Interviewer: The target is a TPR_REGION domain-containing protein from Ascarididae.

Target sequence: MFLVLERKLTKAIREKNDRLTSDLYVELGEEYRRVGDIKRALDRYSNGVQFAEHIDAHENAAFAHRAIAEISVDPG

Starting minibinder: SIADLGEPDKEIGGVDIYFQGDRVILVGDQDDDEALDTMYALSKRINNPDVTEYKEDGNIVLAYEHVAKSTIDYIKSQ

A model of the two together, with the target as the first chain:
Amino acid sequence: MFLVLERKLTKAIREKNDRLTSDLYVELGEEYRRVGDIKRALDRYSNGVQFAEHIDAHENAAFAHRAIAEISVDPG
Amino acid sequence: SIADLGEPDKEIGGVDIYFQGDRVILVGDQDDDEALDTMYALSKRINNPDVTEYKEDGNIVLAYEHVAKSTIDYIKSQ
């Protein structure tokens, strides 16, 4: 469901819904990780971290940081 | 293409649904928030990464392969 998530992300960014934008970046990271696209997963998680820290979304930042660390220890 | 699918077998929350054996096809308008939310919820229920995705005429198409019969029966019951 990447097209659905990417469309929701585009709309969230356009509407300046910062919390939803952070949530969707993390979820896209998870979906790319699930299908083994590690490069896109890291990209989405990294955007999720930057956005979550900007808006003090501690749970999303912690989740994305943990996911990035897990990928770095076990990349595949 | 969407035109080749004919009439949908079911509609839920703005999403047209087609059943082809163990294949489930979802079609929704990319600008309809209800359809996006419904496609999201149905996709989470299907929980299958074996999907072909494309856009056609402002619609998102998700074609899920090898969907469990229990999941198909659930969707048909809604």

Designer: Every structure and outcome here is a computed prediction, not a laboratory measurement.

Interviewer: Tighter or looser binding after the binder mutation E53D?

Designer: Looser, by prediction, so the starting design stays. E53, on strand 4, hydrogen-bonds to the backbone of target M1, F2 and L3 and packs against all three. Aspartate keeps those bonds but packs only against L3, and binder N47 loses its hydrogen bonds to target R34. The shorter side chain may force the binder to shift.

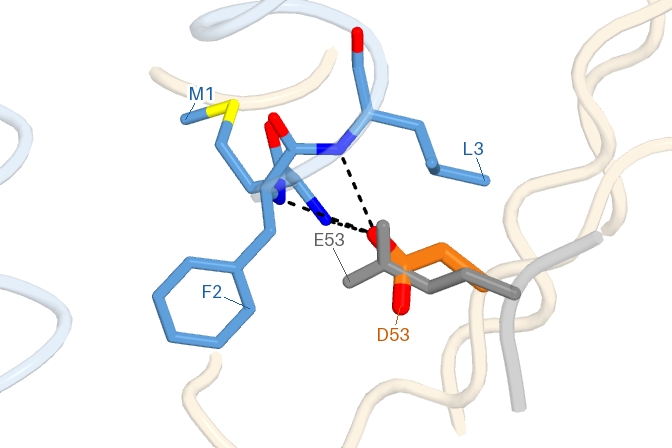
E53D beside target M1, F2 and L3, with the old side chain gray, the new one orange and target residues blue. Here and below, any dashes link polar atoms that lie close in one sampled model; the description keeps to bonds found in a majority of the models.

Interviewer: Is P49L affinity-enhancing, affinity-reducing or neutral?

Designer: Affinity-enhancing, as modelled, and it becomes the best design so far. Proline and leucine both rest against target R34 from a binder loop, so the contacts alone don't explain the gain. Leucine may fit better along the arginine's hydrocarbon stem.

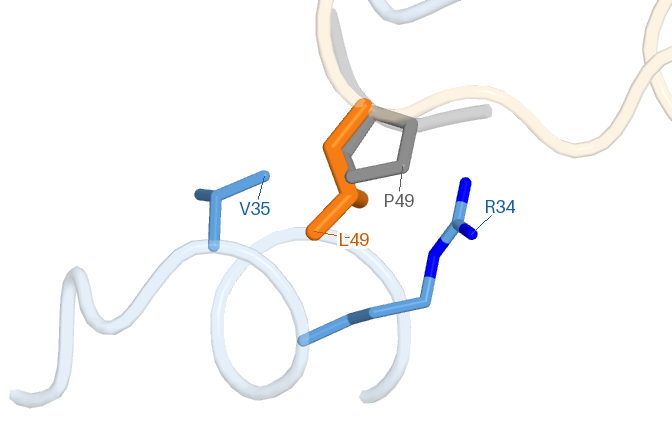
P49L with target R34 and V35.

Interviewer: With P49L carried forward, what is the expected effect of D31N?

Designer: Essentially none is expected, and it isn't kept. This loop residue trades its salt bridge with target R7 for a hydrogen bond, while binder Y40 gains contact with target K8. A neutral polar partner seems enough for R7.

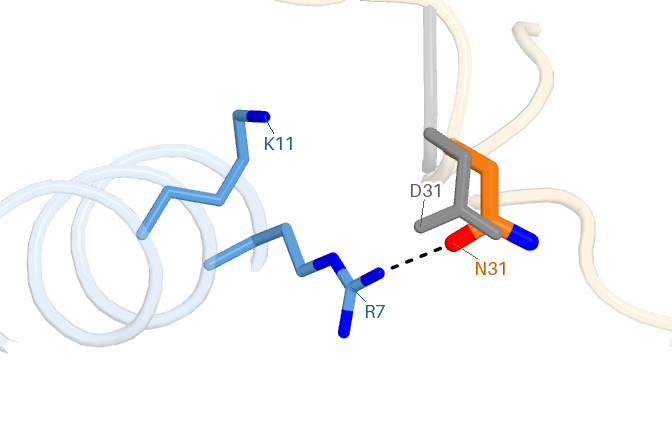
D31N with target R7 and K11.

Interviewer: Does S43I help or hurt binding?

Designer: It hurts; predicted binding drops sharply. Serine on helix 1 sits against target M1. Isoleucine also reaches target V4, but binder Y40 and K44 lose contact with M1, and binder N47 loses a hydrogen bond to target R34. The branched side chain probably crowds a tight spot.

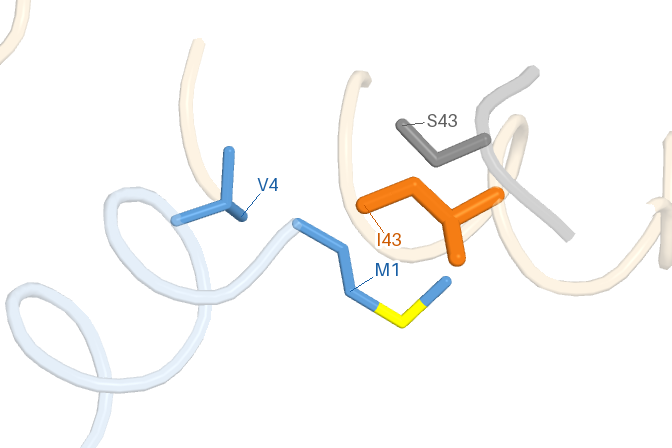
S43I with target M1 and V4.

Interviewer: Does the Y54L variant bind more tightly or more loosely than the best design so far?

Designer: Neither; it is predicted to bind about as well, so tyrosine stays. Either residue on strand 4 only grazes target L3, which likely leaves little to gain or lose.

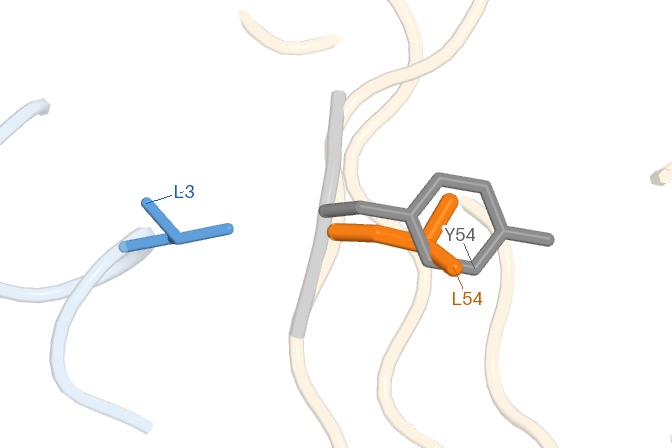
Y54L with target L3.

Interviewer: How would you characterise the outcome of L36I?

Designer: Impaired binding, by prediction. Both side chains lie against target R7 and K8 from helix 1. Binder D33 gains packing with target K11, and binder Y40 with target V4 and K8. However, binder Q30 stops packing against R7, and binder N47 loses a hydrogen bond to target R34. Branching nearer the backbone may reseat the helix less favorably.

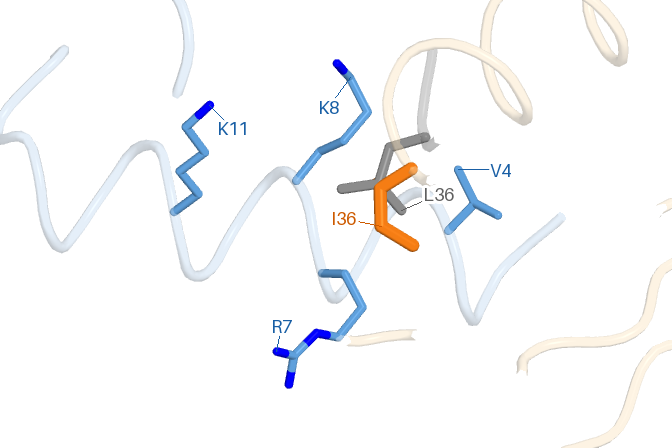
L36I with target V4, R7, K8 and K11.

Interviewer: Tighter or looser after E53I?

Designer: Far looser in the prediction, with no reliable placement of the binder. Isoleucine's side chain cannot make glutamate's hydrogen bonds to the backbone of target M1, F2 and L3. Backbone NH groups at the start of a helix lack partners within it, so covering them with hydrocarbon is probably costly.

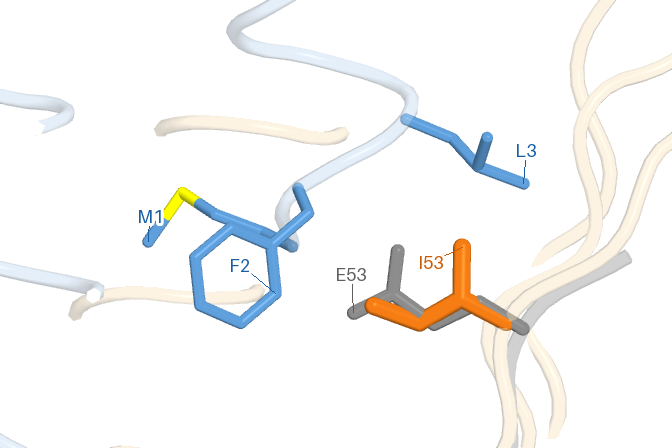
E53I laid onto the earlier design's pose, with target M1, F2 and L3.

Interviewer: How would you classify E53L?

Designer: Strongly affinity-reducing, as computed, and the binding arrangement is too uncertain to read contacts from. Leucine branches farther out than isoleucine yet also fares badly, which points to the lost hydrogen bonds with the target backbone more than to shape.

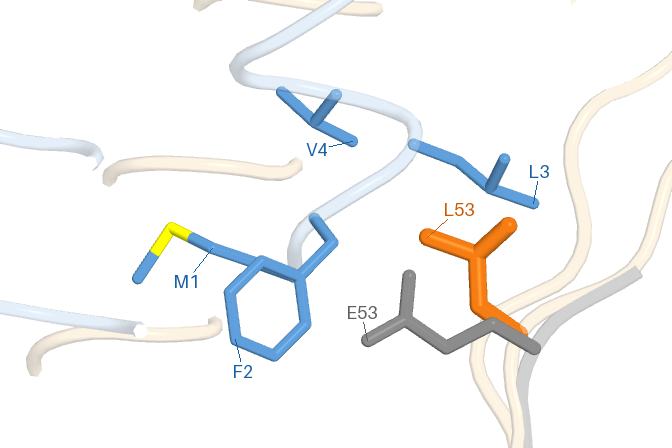
E53L overlaid on the earlier design's pose, with target M1, F2, L3 and V4.

Interviewer: What effect is expected from D37E?

Designer: No real change is expected, so aspartate stays. Both acids form a salt bridge from helix 1 to target K8, whose flexibility presumably absorbs the extra length.

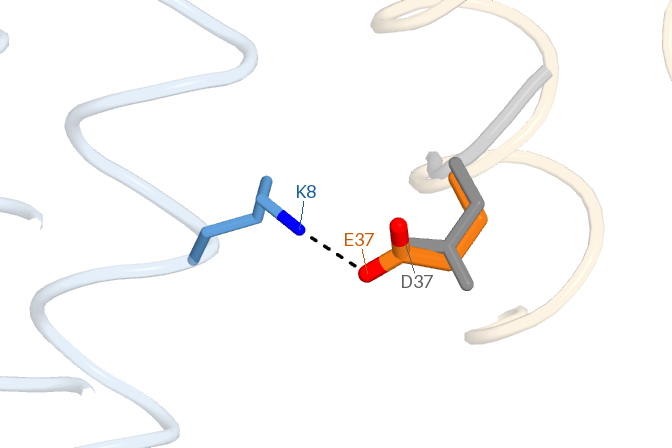
D37E with target K8.

Interviewer: Is E53F good or bad for binding?

Designer: Bad; modelled affinity falls steeply, and no dependable complex emerges. An aromatic ring might seem suited to the target's hydrophobic M1, F2 and L3, but it cannot replace glutamate's bonds to their backbone.

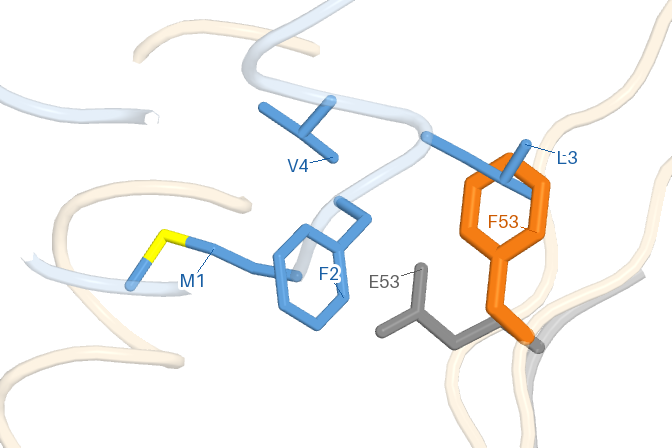
E53F placed on the earlier design's pose, with target M1, F2, L3 and V4.

Interviewer: Does Y40E bind more tightly or more loosely than the best design so far?

Designer: About equally, by prediction, and it isn't adopted. Tyrosine on helix 1 touches target M1, L5 and E27 and hydrogen-bonds to E27. Glutamate keeps the M1 and L5 contacts and forms a salt bridge with target K8, while binder L36 gains contact with target V4. Losing the E27 bond and putting a like charge beside it may cancel those gains.

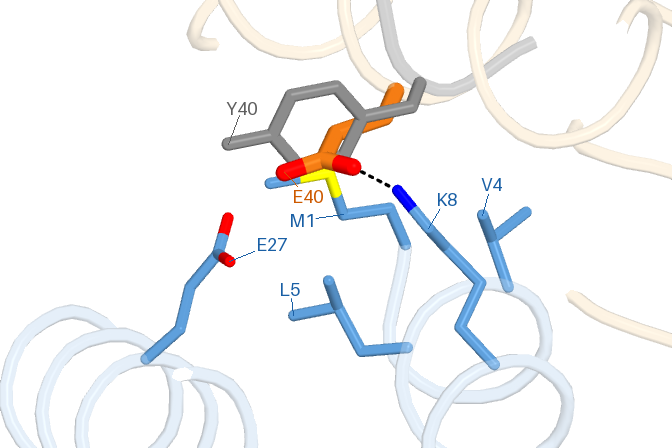
Y40E with target M1, V4, L5, K8 and E27.

Interviewer: Characterise the outcome of I60L.

Designer: Predicted binding is essentially unchanged, so isoleucine stays. Both isomers reach from strand 5 to target L3 and V4, and binder L62 adds a V4 contact without evident benefit. This hydrophobic patch appears to accept either shape.

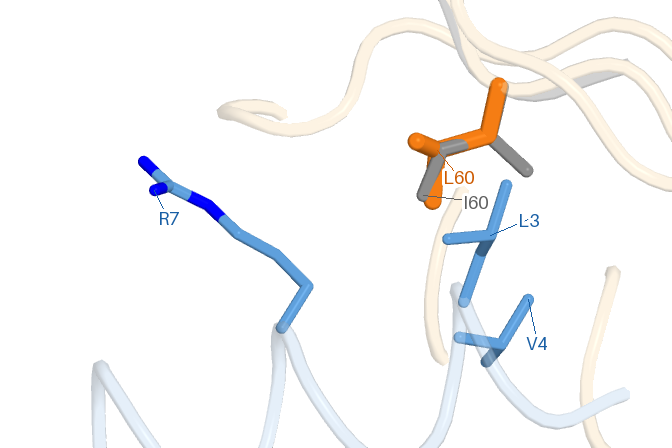
I60L with target L3, V4 and R7.

Interviewer: Tighter or looser after D37N?

Designer: Neither, really, as modelled, and it is set aside. The salt bridge to target K8 becomes a hydrogen bond, and binder L36 gains contact with target K11. Together with D37E, this suggests that a polar partner suffices here, charged or not.

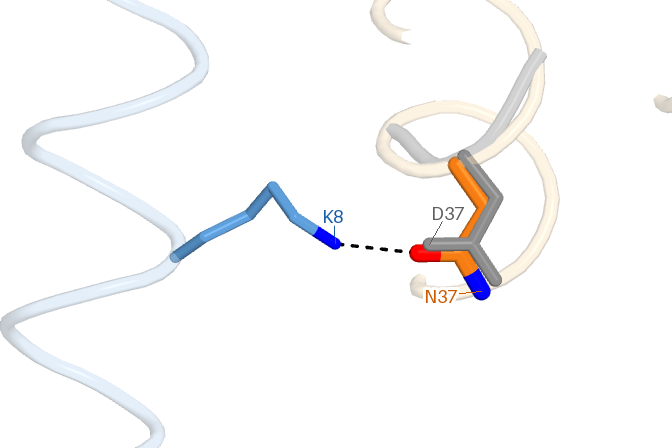
D37N with target K8.

Interviewer: Is L36F enhancing, reducing or neutral?

Designer: Strongly affinity-reducing, by prediction. Leucine fits against target R7 and K8, whereas the phenylalanine variant cannot be placed with confidence. The ring may be too bulky; given L36I, the site seems sensitive to shape as well as size.

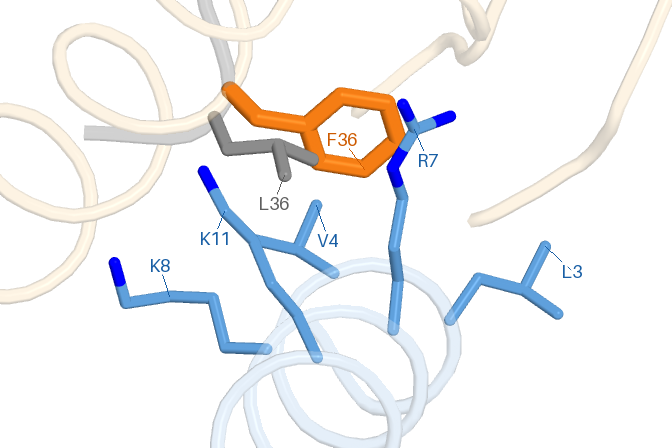
L36F with target L3, V4, R7, K8 and K11.

Interviewer: What should I expect from G14N?

Designer: No appreciable effect on computed binding, so glycine stays. Neither residue makes a consistent target contact from this loop, which probably explains the indifference.

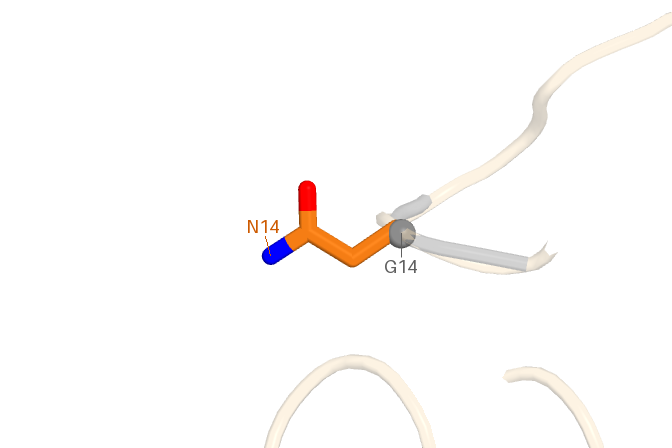
G14N, with no target residue near enough to draw.

Interviewer: Does E53M help or hurt?

Designer: It hurts predicted binding greatly, leaving the binder's position unresolved. Methionine is unbranched and has roughly glutamate's reach, so the likely problem is the missing carboxylate that bonds to the target backbone.

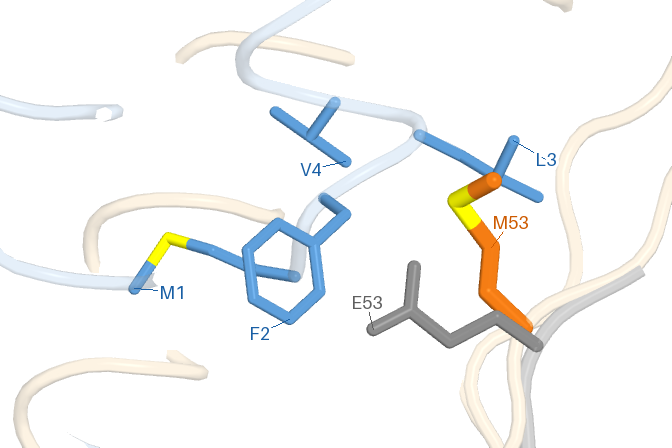
E53M laid onto the earlier design's pose, with target M1, F2, L3 and V4.

Interviewer: Does K44R bind more tightly or more loosely than the best design so far?

Designer: Much more loosely, the prediction says. Lysine on helix 1 lies against target M1, and arginine yields no trustworthy arrangement, so contacts cannot settle why. The charge is the same, but arginine's broad tip may not fit.

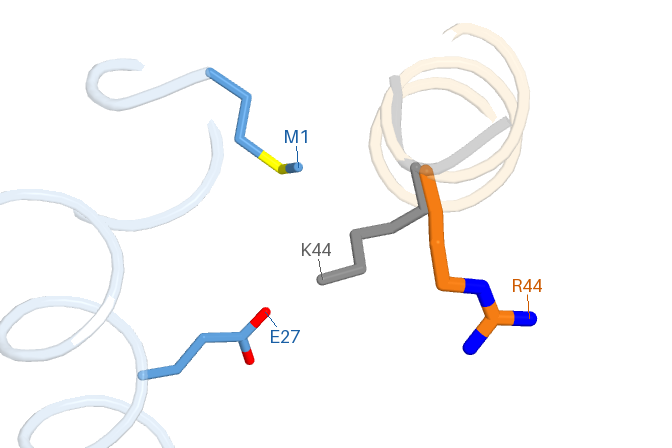
K44R overlaid on the earlier design's pose, with target M1 and E27.

Interviewer: How would you characterise Y40H?

Designer: Improved binding, as computed, and it joins P49L in the best design so far. Histidine keeps tyrosine's packing with target M1, L5 and E27 and the hydrogen bond to E27, and adds one to target K8. Its ring can both donate and accept hydrogen bonds, which may let it engage K8 without the repulsion from E27 that glutamate brings.

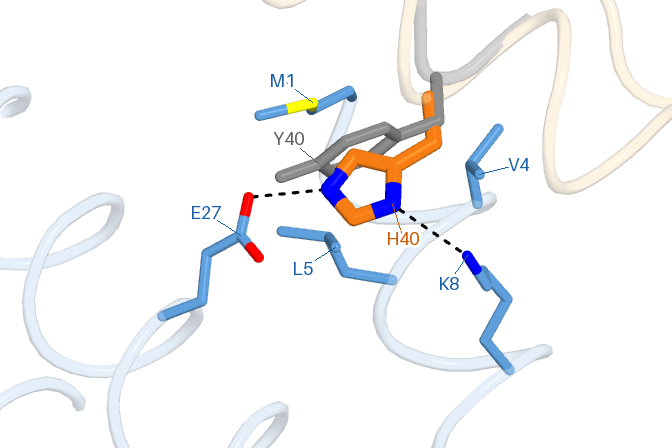
Y40H with target M1, V4, L5, K8 and E27.

Interviewer: Tighter or looser after E53P?

Designer: Far looser, by prediction, with no convincing bound structure, so glutamate stays. Proline's side chain offers no hydrogen bonds to the backbone of target M1, F2 and L3, and it may also distort strand 4.

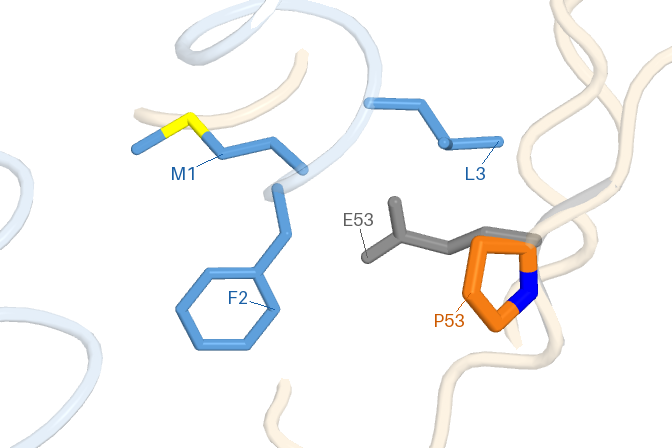
E53P placed on the earlier design's pose, with target M1, F2 and L3.

Interviewer: Which design is best overall?

Designer: P49L+Y40H, which has a confidently modelled interface and is predicted to bind far better than the start.

Its sequence is: SIADLGEPDKEIGGVDIYFQGDRVILVGDQDDDEALDTMHALSKRINNLDVTEYKEDGNIVLAYEHVAKSTIDYIKSQ

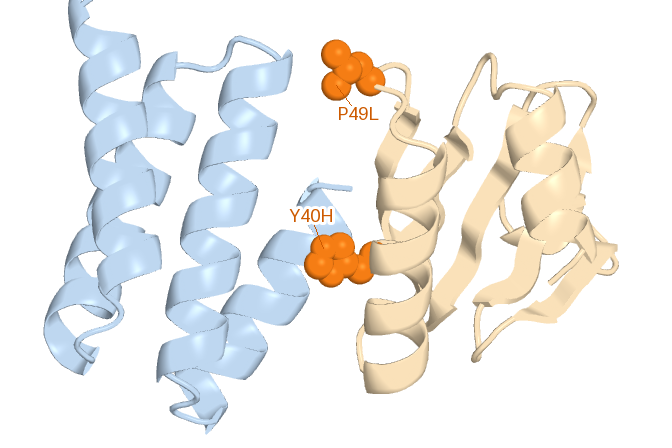
The whole final complex, with the target pale blue, the binder pale orange and the P49L+Y40H side chains as orange spheres.

Interviewer: What does this target want from a binder?

Designer: Above all, the predictions favor glutamate at binder position 53, apparently capping the backbone of target M1, F2 and L3. Aspartate does worse, and every nonpolar replacement tried does far worse.

On the binder's helix 1, they favor leucine at 36 against target R7 and K8, with a small serine at 43 and lysine at 44 against target M1. They argue against isoleucine or phenylalanine at 36, isoleucine at 43 and arginine at 44.

The predicted gains come from histidine at 40, bridging target K8 and E27, and leucine at 49, against target R34. Binder positions 31 and 37 tolerate the acids and amides tried opposite target R7 and K8, and 60 accepts leucine or isoleucine over target L3 and V4. The mutations at 14 and 54, with little or no target contact, offer no predicted benefit.